The starting design was an antibody Fv directed against a peptidase S24/S26A/S26B/S26C domain-containing protein from Thalassospira.

Target sequence: MTKYQALIGSLATTGTGTMKCFGSSMLPLLPNPSVCEYKRESTYRVGDIVFCKVNGRFIDAHKITKIGPDGRFMISNNHGHDNGWTRTIYGRVVRATAKDGAVSEFASRG

Starting design: VH: DVQLQESGPGLVKPSQSLSLTCSVTGYSITRDVLWSWIRQFPGNKLEWMGYISDSGYTSFNPSLKSRFSITRDTSKNQFFLKLNSVTTEDTATYYCTRWDFFGGLRIFWGQGTSVTVSS VL: DIQLTQTTSSLSASLGDRVTISCRASQDIGNFLNWYQQKPDGTVKLLIYYAKRLQSGVPSRFTASGSGRDYSLAISNLEQEDIATYFCQQFLSTPWTFGGGTKLEIK

Here is the predicted structure of the unmutated complex.
């Protein structure tokens, strides 16, 4: 079972899950590397950092930058690159822990 | 705390290149940050020019096309702007900034340096 | 590109007043919005980040609100040191963009 399938399963059954994320594409919002905690939501908003699938590729954690009139989400990195439109969001990042233990919190919905 | 200071020529002739230095003091880097240039035209309009991260990732304003570059020297705690083929429309006050996401979002601005492009 | 509009370019108020400065984005920007103060000498500092969060060291008489496309900065109990131009900035998507500024004068 891939790490992605494990996270999808955890999000589907418990509504939460964790995964280690790598790369500089979300700096400075996500440290590289980060252990990301995800939560499944019933709705997603512009600004959410999400685990998703775009054009057949899994994306560990990128930002929703637009919501189209058809309800699809534009997924982008933090540096101006658009991955594309998708309907497939598995969960949003609620917390990220850097290698040095520093924590970034992403606002609770309320 | 973190202090930023721009330095460079105040007057540049059209068609030449503008080069500016931002010198940073007061804080050691413990994680990746963004270094950015912002300029303010006569009439107060602000324009983001671009940024570079400590890991070397860049993003530039398309309005500058290929004329603009940022480089950095981490050993000297400095980063640099180069703007080629300047015109009078590049006359502005230039600011460097540092974006630090540790402990909340902290953004530090330099004092600004005035650059006039004139014959 | 995301445009930010500050419809009020200048305003005048008295010491002790409360003023509100507005910023409207051309699309939903998800609270990825900062407020800056630029003093007459050109120095700039961050007041508010992520739409509502007060930067450390900024007096609590500065507050902010908004979501989606519409954001505002409020300044209570105006003091002489509040003479400045106030800018909003979005950082949801590059190119990052600024509002046109609102110049505050104390009469």
């Amino acid at each position: 079972m891939t790490k992605y399938q494990a996270l999808i399963g955890s999000l589907a059954t418990t509504g939460t899950g964790t995964m280690k994320c790598f790369g500089s594409s979300m700096l400075p919002l996500l440290p590289n590397p980060s252990v990301c905690e995800y939560k499944r939501e019933s709705t997603y908003r512009v600004g959410d950092i999400v685990f998703c699938k775009v054009n057949g590729r899994f994306i560990d954690a990128h930002k929703i930058t637009k919501i189209g009139p058809d309800g699809r989400f534009m997924i982008s990195n933090n540096h101006g690159h658009d991955n594309g439109w998708t309907r497939t969001i598995y969960g949003r990042v609620v917390r990220a822990t850097a290698k040095d233990g520093a924590v970034s919190e992403f606002a609770s919905r309320g | 705390d973190v202090q930023l200071q721009e330095s460079g020529p105040g007057l540049v002739k059209p068609s030449q290149s503008l080069s500016l230095t931002c010198s940073v003091t007061g804080y050691s880097i413990t994680r990746d940050v963004l270094w950015s240039w912002i300029r303010q035209f006569p009439g107060n309009k602000l324009e983001w020019m671009g940024y570079i991260s400590d890991s070397g990732y860049t993003s530039f304003n398309p309005s500058l096309k290929s004329r603009f570059s940022i480089t950095r020297d981490t050993s000297k705690n400095q980063f640099f702007l180069k703007l080629n083929s300047v015109t009078t429309e590049d006359t502005a006050t230039y600011y460097c900034t540092r974006w630090d996401f540790f402990g909340g979002l902290r953004i530090f601005w330099g004092q600004g340096t005035s650059v006039t492009v004139s014959s | 590109d995301i445009q930010l509009t500050q419809t009020t370019s200048s305003l005048s108020a008295s010491l002790g007043d409360r003023v509100t400065i507005s910023c409207r984005a051309s699309q939903d920007i998800g609270n990825f919005l900062n407020w800056y103060q630029q003093k007459p000498d050109g120095t700039v500092k961050l007041l508010i980040y992520y739409a509502k969060r007060l930067q450390s060291g900024v007096p609590s008489r500065f507050t902010a609100s908004g979501s989606g496309r519409d954001y505002s900065l409020a300044i209570s109990n105006l003091e002489q040191e509040d003479i400045a131009t106030y800018f909003c900035q979005q950082f949801l998507s590059t190119p990052w963009t600024f509002g046109g500024g609102t110049k505050l004068e104390i009469k």

Numbering runs sequentially along each chain, and residues marked heavy or light belong to the binder. The heavy chain lay over two target loops, with D32, L34 and F101 against the L27–L29 stretch and Y51 and Y57 against H79. The light chain covered target V46, G47, K63 and T65. All structures and outcomes described here were computed, and no affinity was measured.

## Heavy F101Y/light T94N

Heavy F101 rested on target P28 and L29, while light T94 grazed target H79 and G80. The predicted effect of the pair on binding was neutral, and the parent sequence was retained. The tyrosine lay against target P31 and hydrogen-bonded to S104, perhaps trading one set of contacts for an equivalent one.

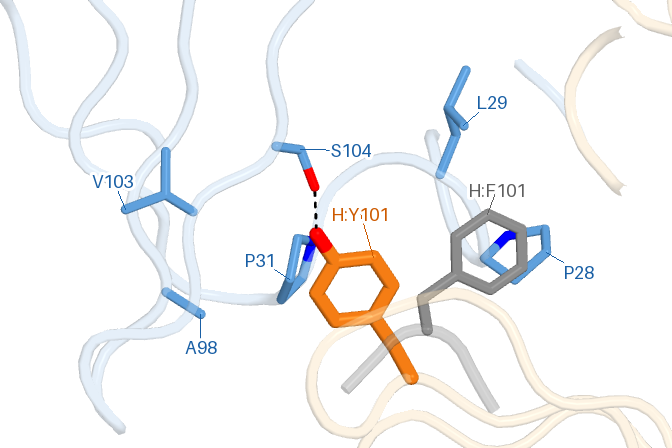
Heavy F101Y near target P28, L29, P31 and S104, with the old binder laid onto the new pose (old side chain gray, new orange, target blue). Throughout, dashed lines are the polar contacts of just the one model drawn; some don't hold up in repeat predictions, and the text doesn't count them.

## Heavy F101L/light R53Y

Leucine replaced the same heavy-chain ring, and tyrosine replaced light R53, which skimmed target A107. Binding was predicted to be greatly weakened, and the mutant was discarded. It had no reliable pose from which to assign blame.

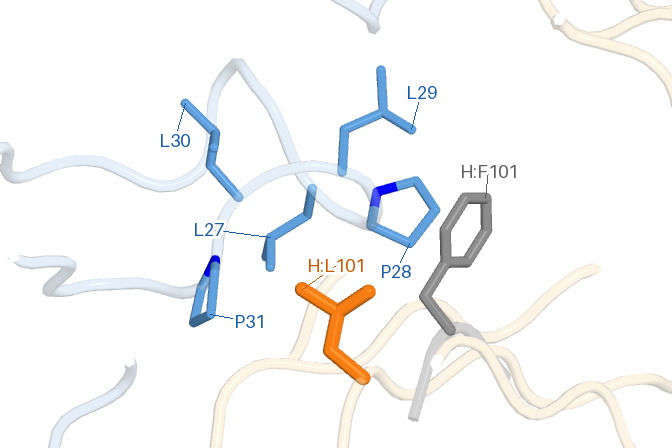
Heavy F101L beside target L27 through P31.

## Light R53W

Here light R53, at the margin near target A107, changed alone. Introducing tryptophan was predicted to lower binding sharply, so the parent stood. No dependable pose emerged, but the arginine's charge or flexibility may have mattered more than its faint contact suggested.

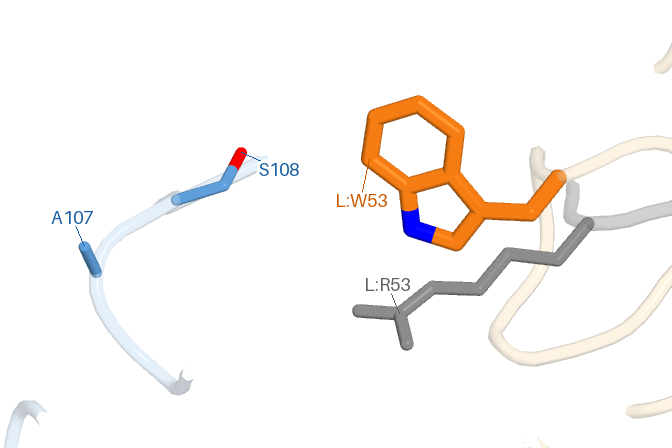
Light R53W near target A107 and S108.

## Heavy F101G

This change removed the side chain lying on target P28 and L29. Predicted binding moved upward, and the mutant became the parent sequence. The glycine backbone hydrogen-bonded to target S104, suggesting that losing the ring let CDR-H3 settle against that strand.

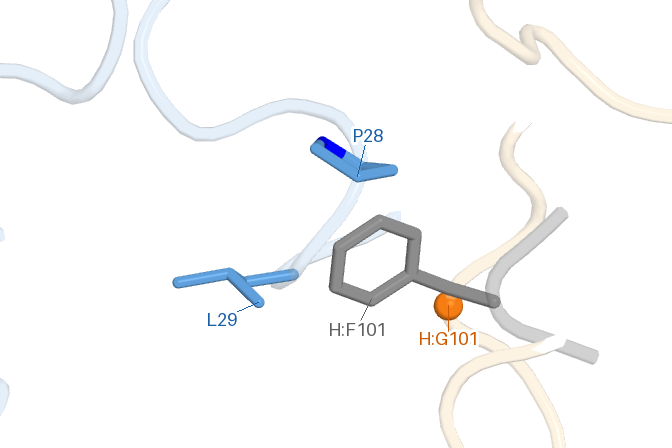
Heavy F101G beside target P28 and L29.

## Heavy G101L/L105W

Heavy G101 held the bond to target S104, and heavy L105 brushed target P28. Together the changes greatly decreased predicted affinity and were dropped. Two larger side chains may have crowded the loop, although no trustworthy pose confirmed this.

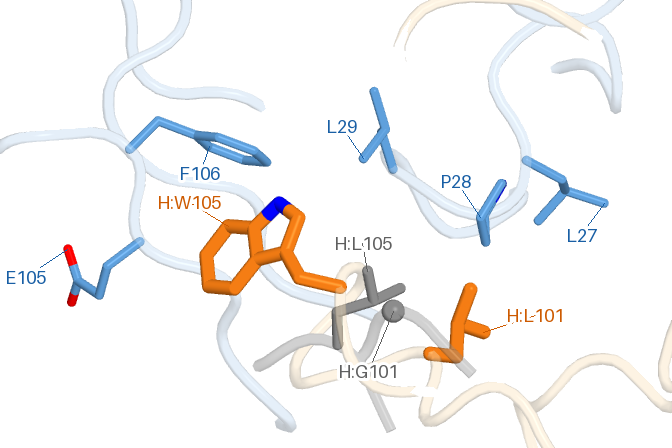
Heavy G101L/L105W with target L27–L29, E105 and F106.

## Heavy L105E/light S93E

Heavy L105 and light S93 made glancing contact with target P28 and T65, respectively. The predicted effect of two glutamates was strongly negative, and neither was kept. The pose was uncertain, though a charge beside the nonpolar proline could have been costly.

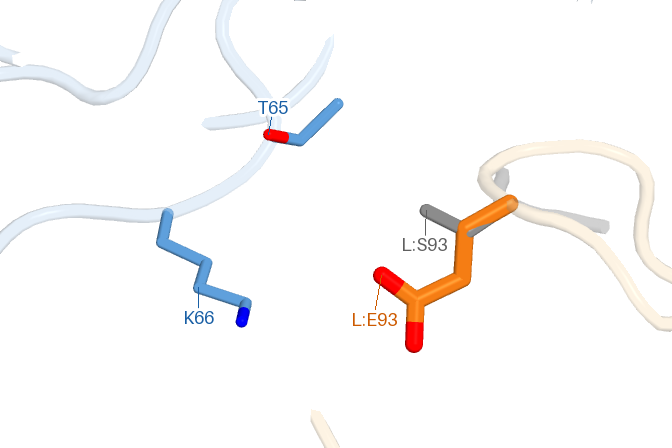
Light S93E near target T65 and K66.

## Heavy D32N/Y57L

In the parent, heavy D32 hydrogen-bonded to target S24 and touched L27, while heavy Y57 lay on target S24 and H79. Predicted binding improved, and both changes were carried forward. Leucine preserved the tyrosine's contacts. Asparagine kept target L27, added P31 and bonded to the backbone of the target's own N32. An uncharged amide may have suited this largely nonpolar loop, but its contribution was not isolated.

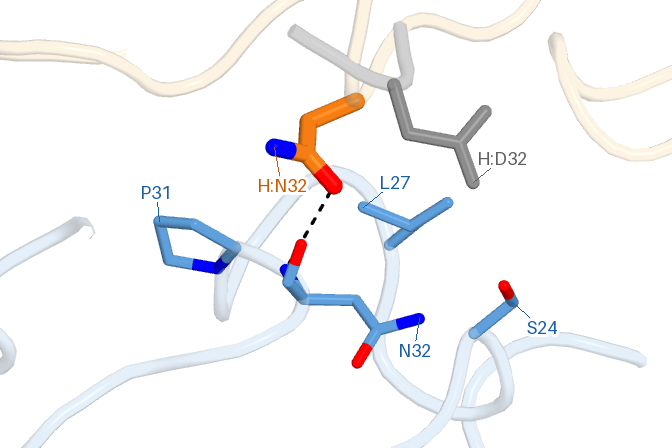
Heavy D32N with target S24, L27, P31 and N32.

## Light R53Y/L92N

Light R53 now bonded to the backbone of target E105, and light L92 sat against target V46, K63 and T65. Introducing the pair was predicted to lower binding substantially, leaving the parent in place. No pose could be trusted, but the loss of either the arginine's bond or the leucine's hydrophobic packing was a plausible cause.

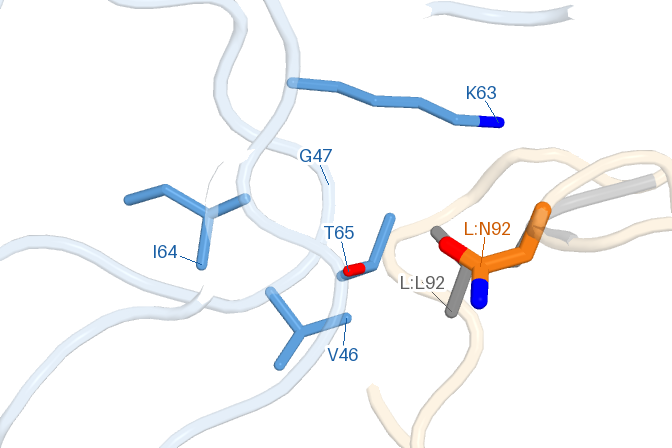
Light L92N with target V46, G47 and K63–T65.

## Heavy G101Y/L105P

These changes replaced the glycine bonded to target S104 and the leucine bordering target P28. Predicted binding fell steeply, and the mutant was rejected. Tyrosine covered target P28, L29 and P31, but the S104 bond disappeared and proline made no lasting contact. Proline may also have distorted the loop.

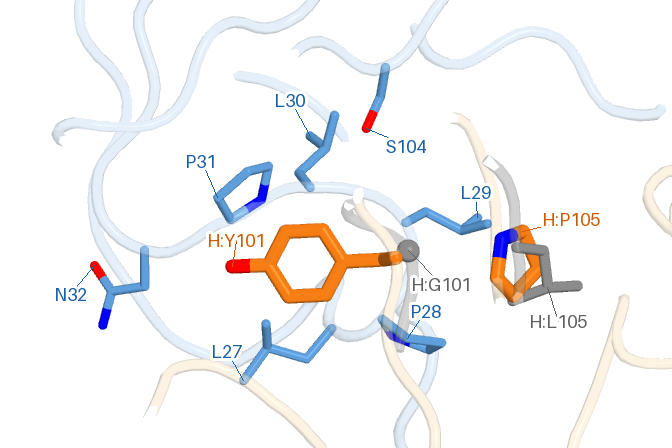
Heavy G101Y/L105P with target L27–N32 and S104.

## Heavy F102G/light F32D

Heavy F102 lay on target P31, A98 and A102, and light F32 on target L29, G47 and K63. Exchanging both rings increased predicted affinity, giving a new parent sequence. The aspartate formed salt bridges with target K63 and R109. The backbones of heavy G103 and light G30 bonded to target S104 and R109, respectively, and light F91 met target L29. Charge pairing and a slimmer CDR-H3 may both have helped.

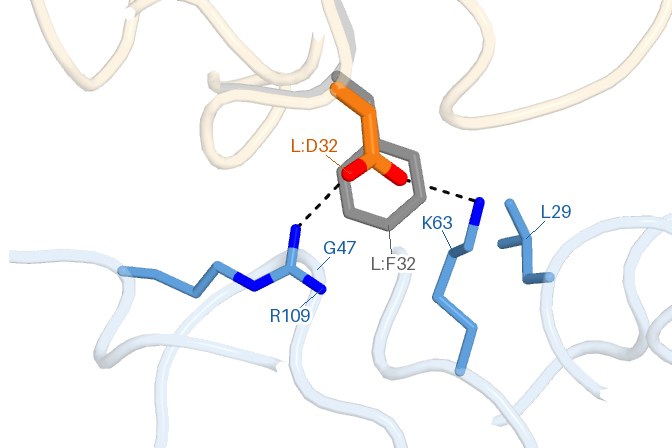
Light F32D with target L29, G47, K63 and R109.

## Light D28N/R53W

Light D28 touched target V46, and light R53 bonded to the target E105 backbone. The predicted effect was strongly negative, so the parent was kept. Asparagine still reached V46, whereas tryptophan lost the bond and only skirted target A107. Since R53W had also scored poorly alone, it was the likelier cause.

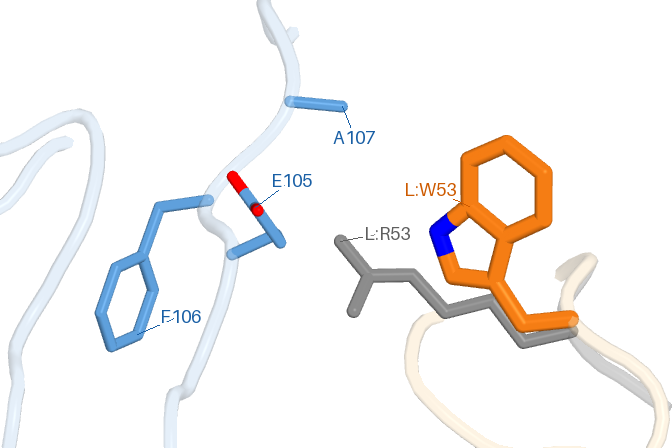
Light R53W near target E105, F106 and A107.

## Light G30S

Light G30 bonded through its backbone to target R109. With serine there, predicted binding was much weaker, and the change was abandoned. The R109 bond survived and another formed to the target V46 backbone, but heavy W99 lost target P28, heavy G103 lost S104 and light D28 lost V46. Even a small side chain apparently shifted the wider fit.

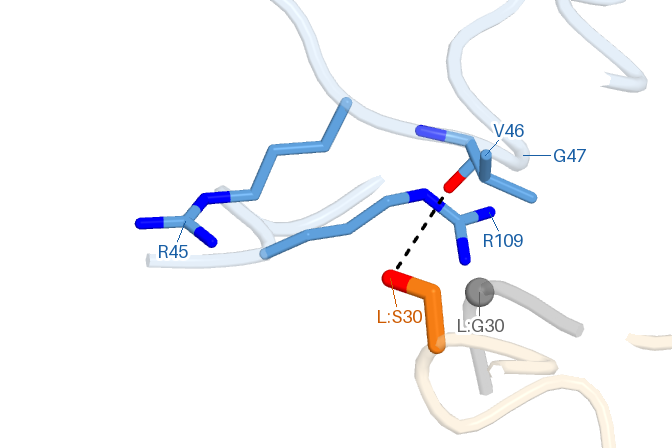
Light G30S with target R45–G47 and R109.

## Heavy G103V

Heavy G103 supplied a backbone bond to target S104. Introducing valine was predicted to lower binding markedly, and the parent remained. Valine found no stable partner, while heavy N32 lost target L27 and N32, and heavy Y51 its bond to target N78. The loop probably needed a conformation that glycine adopts more easily.

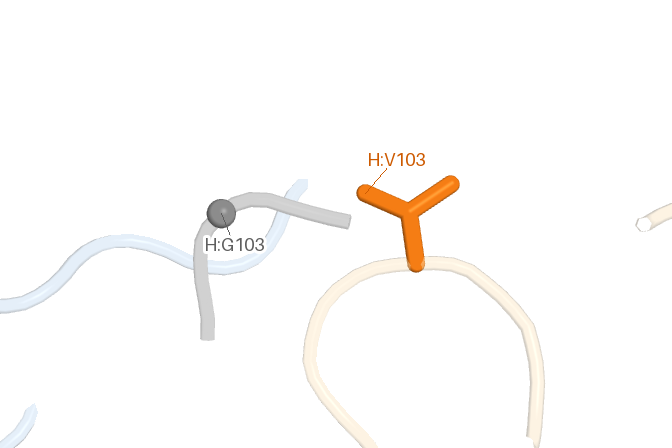
Heavy G103V, with the old binder laid onto the new pose and no target residue close enough to draw.

## Heavy G101L/light D32Y

Heavy G101 by now only grazed target P28, while light D32 bridged target K63 and R109. Predicted binding went down, and the mutant was set aside. Leucine reached target L30 and P31, and tyrosine contacted target L29, G47 and K63. This packing seemingly could not repay the loss of both salt bridges and three backbone bonds.

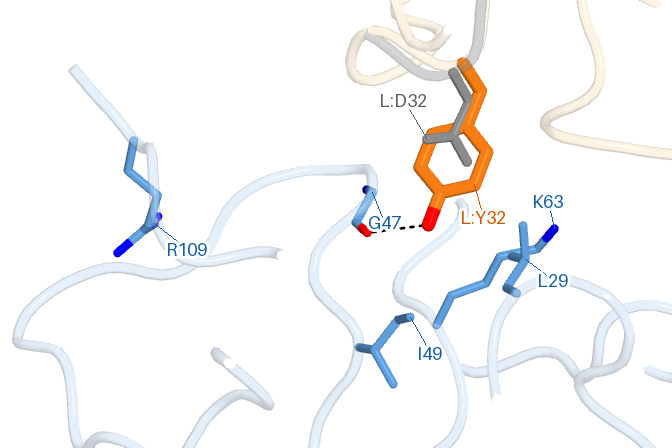
Light D32Y with target L29, G47, I49, K63 and R109.

## Heavy S53K/S59N

These serines lightly touched target L27 and H79, respectively. The changes decreased predicted affinity and were not adopted. Lysine bonded to target S24 and H79, and asparagine to the H79 backbone, while heavy Y51 lost its bond to target N78. The new bonds may not have offset that loss and the cost of shedding water.

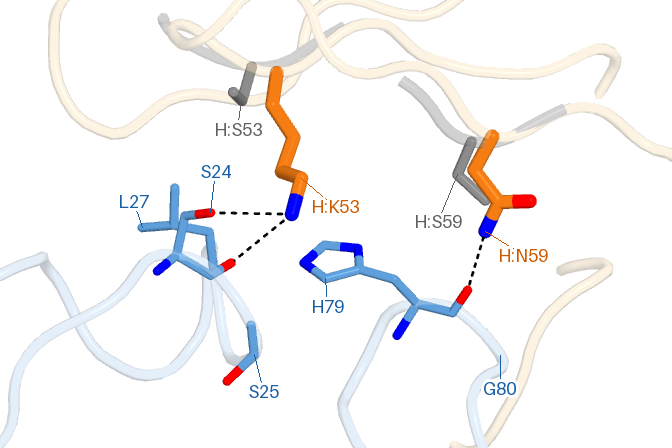
Heavy S53K/S59N with target S24, S25, L27, H79 and G80.

## Heavy L105Y/light D32A

Heavy L105 had come to rest on target P28 and L29, and light D32 held its two salt bridges. The predicted effect was strongly negative, and the parent was retained. Tyrosine kept the leucine's contacts, but alanine engaged nothing consistently, and bonds to target N78, S104 and R109 vanished. The missing carboxylate was the more obvious suspect, though neither change was tested alone.

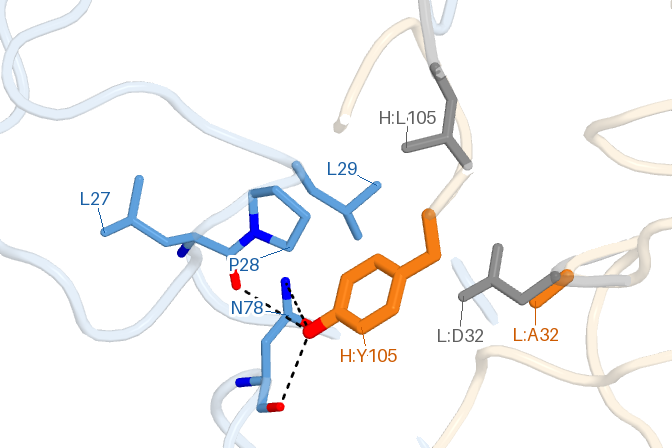
Heavy L105Y/light D32A with target L27–L29 and N78, the old binder laid onto the new pose.

## Heavy G103D

Aspartate replaced the glycine bonded to target S104. Predicted binding was greatly weakened, and the parent stood. The new side chain merely brushed target E105, the S104 bond was gone, and heavy N32 and W99 lost contacts on the target's L27–N32 loop. Charge repulsion was possible, but the similar result with valine pointed to a need for glycine itself.

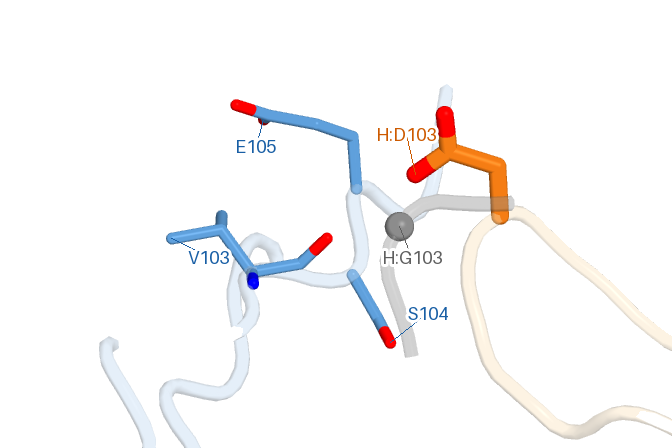
Heavy G103D near target V103–E105, with the old binder laid onto the new pose.

## The resulting design

The best design carried heavy D32N/Y57L/F101G/F102G and light F32D. Its interface was modelled with confidence, and its predicted binding was far better than that of the starting design.

Final design: VH: DVQLQESGPGLVKPSQSLSLTCSVTGYSITRNVLWSWIRQFPGNKLEWMGYISDSGLTSFNPSLKSRFSITRDTSKNQFFLKLNSVTTEDTATYYCTRWDGGGGLRIFWGQGTSVTVSS VL: DIQLTQTTSSLSASLGDRVTISCRASQDIGNDLNWYQQKPDGTVKLLIYYAKRLQSGVPSRFTASGSGRDYSLAISNLEQEDIATYFCQQFLSTPWTFGGGTKLEIK

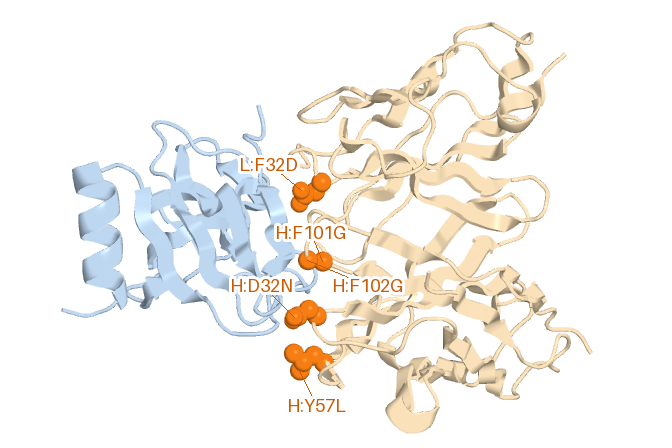
The final complex, with the target pale blue, the binder pale orange and the side chains that differ from the start as orange spheres.

The predictions favored nonpolar cover for target L27–L29, supplied by heavy L34, W99 and L105 and light F91, with a neutral amide at heavy 32 alongside. They favored a carboxylate at light 32 between target K63 and R109, leucine at light 92 against target V46 and T65, and arginine at light 53 reaching the target E105 backbone. Around target N78 and H79, heavy Y51 provided a hydrogen bond and ring packing, and leucine sufficed at heavy 57.

Target S104 and R109 were also met by the binder's backbone, and glycine was favored at heavy 101, heavy 103 and light 30, with heavy 102 supported only as part of a pair. The changes to avoid, on these predictions, were side chains at heavy 103 or light 30, renewed bulk at heavy 101, aromatic rings at light 53, loss of the charge at light 32, and extra polar contacts bought at the expense of existing ones.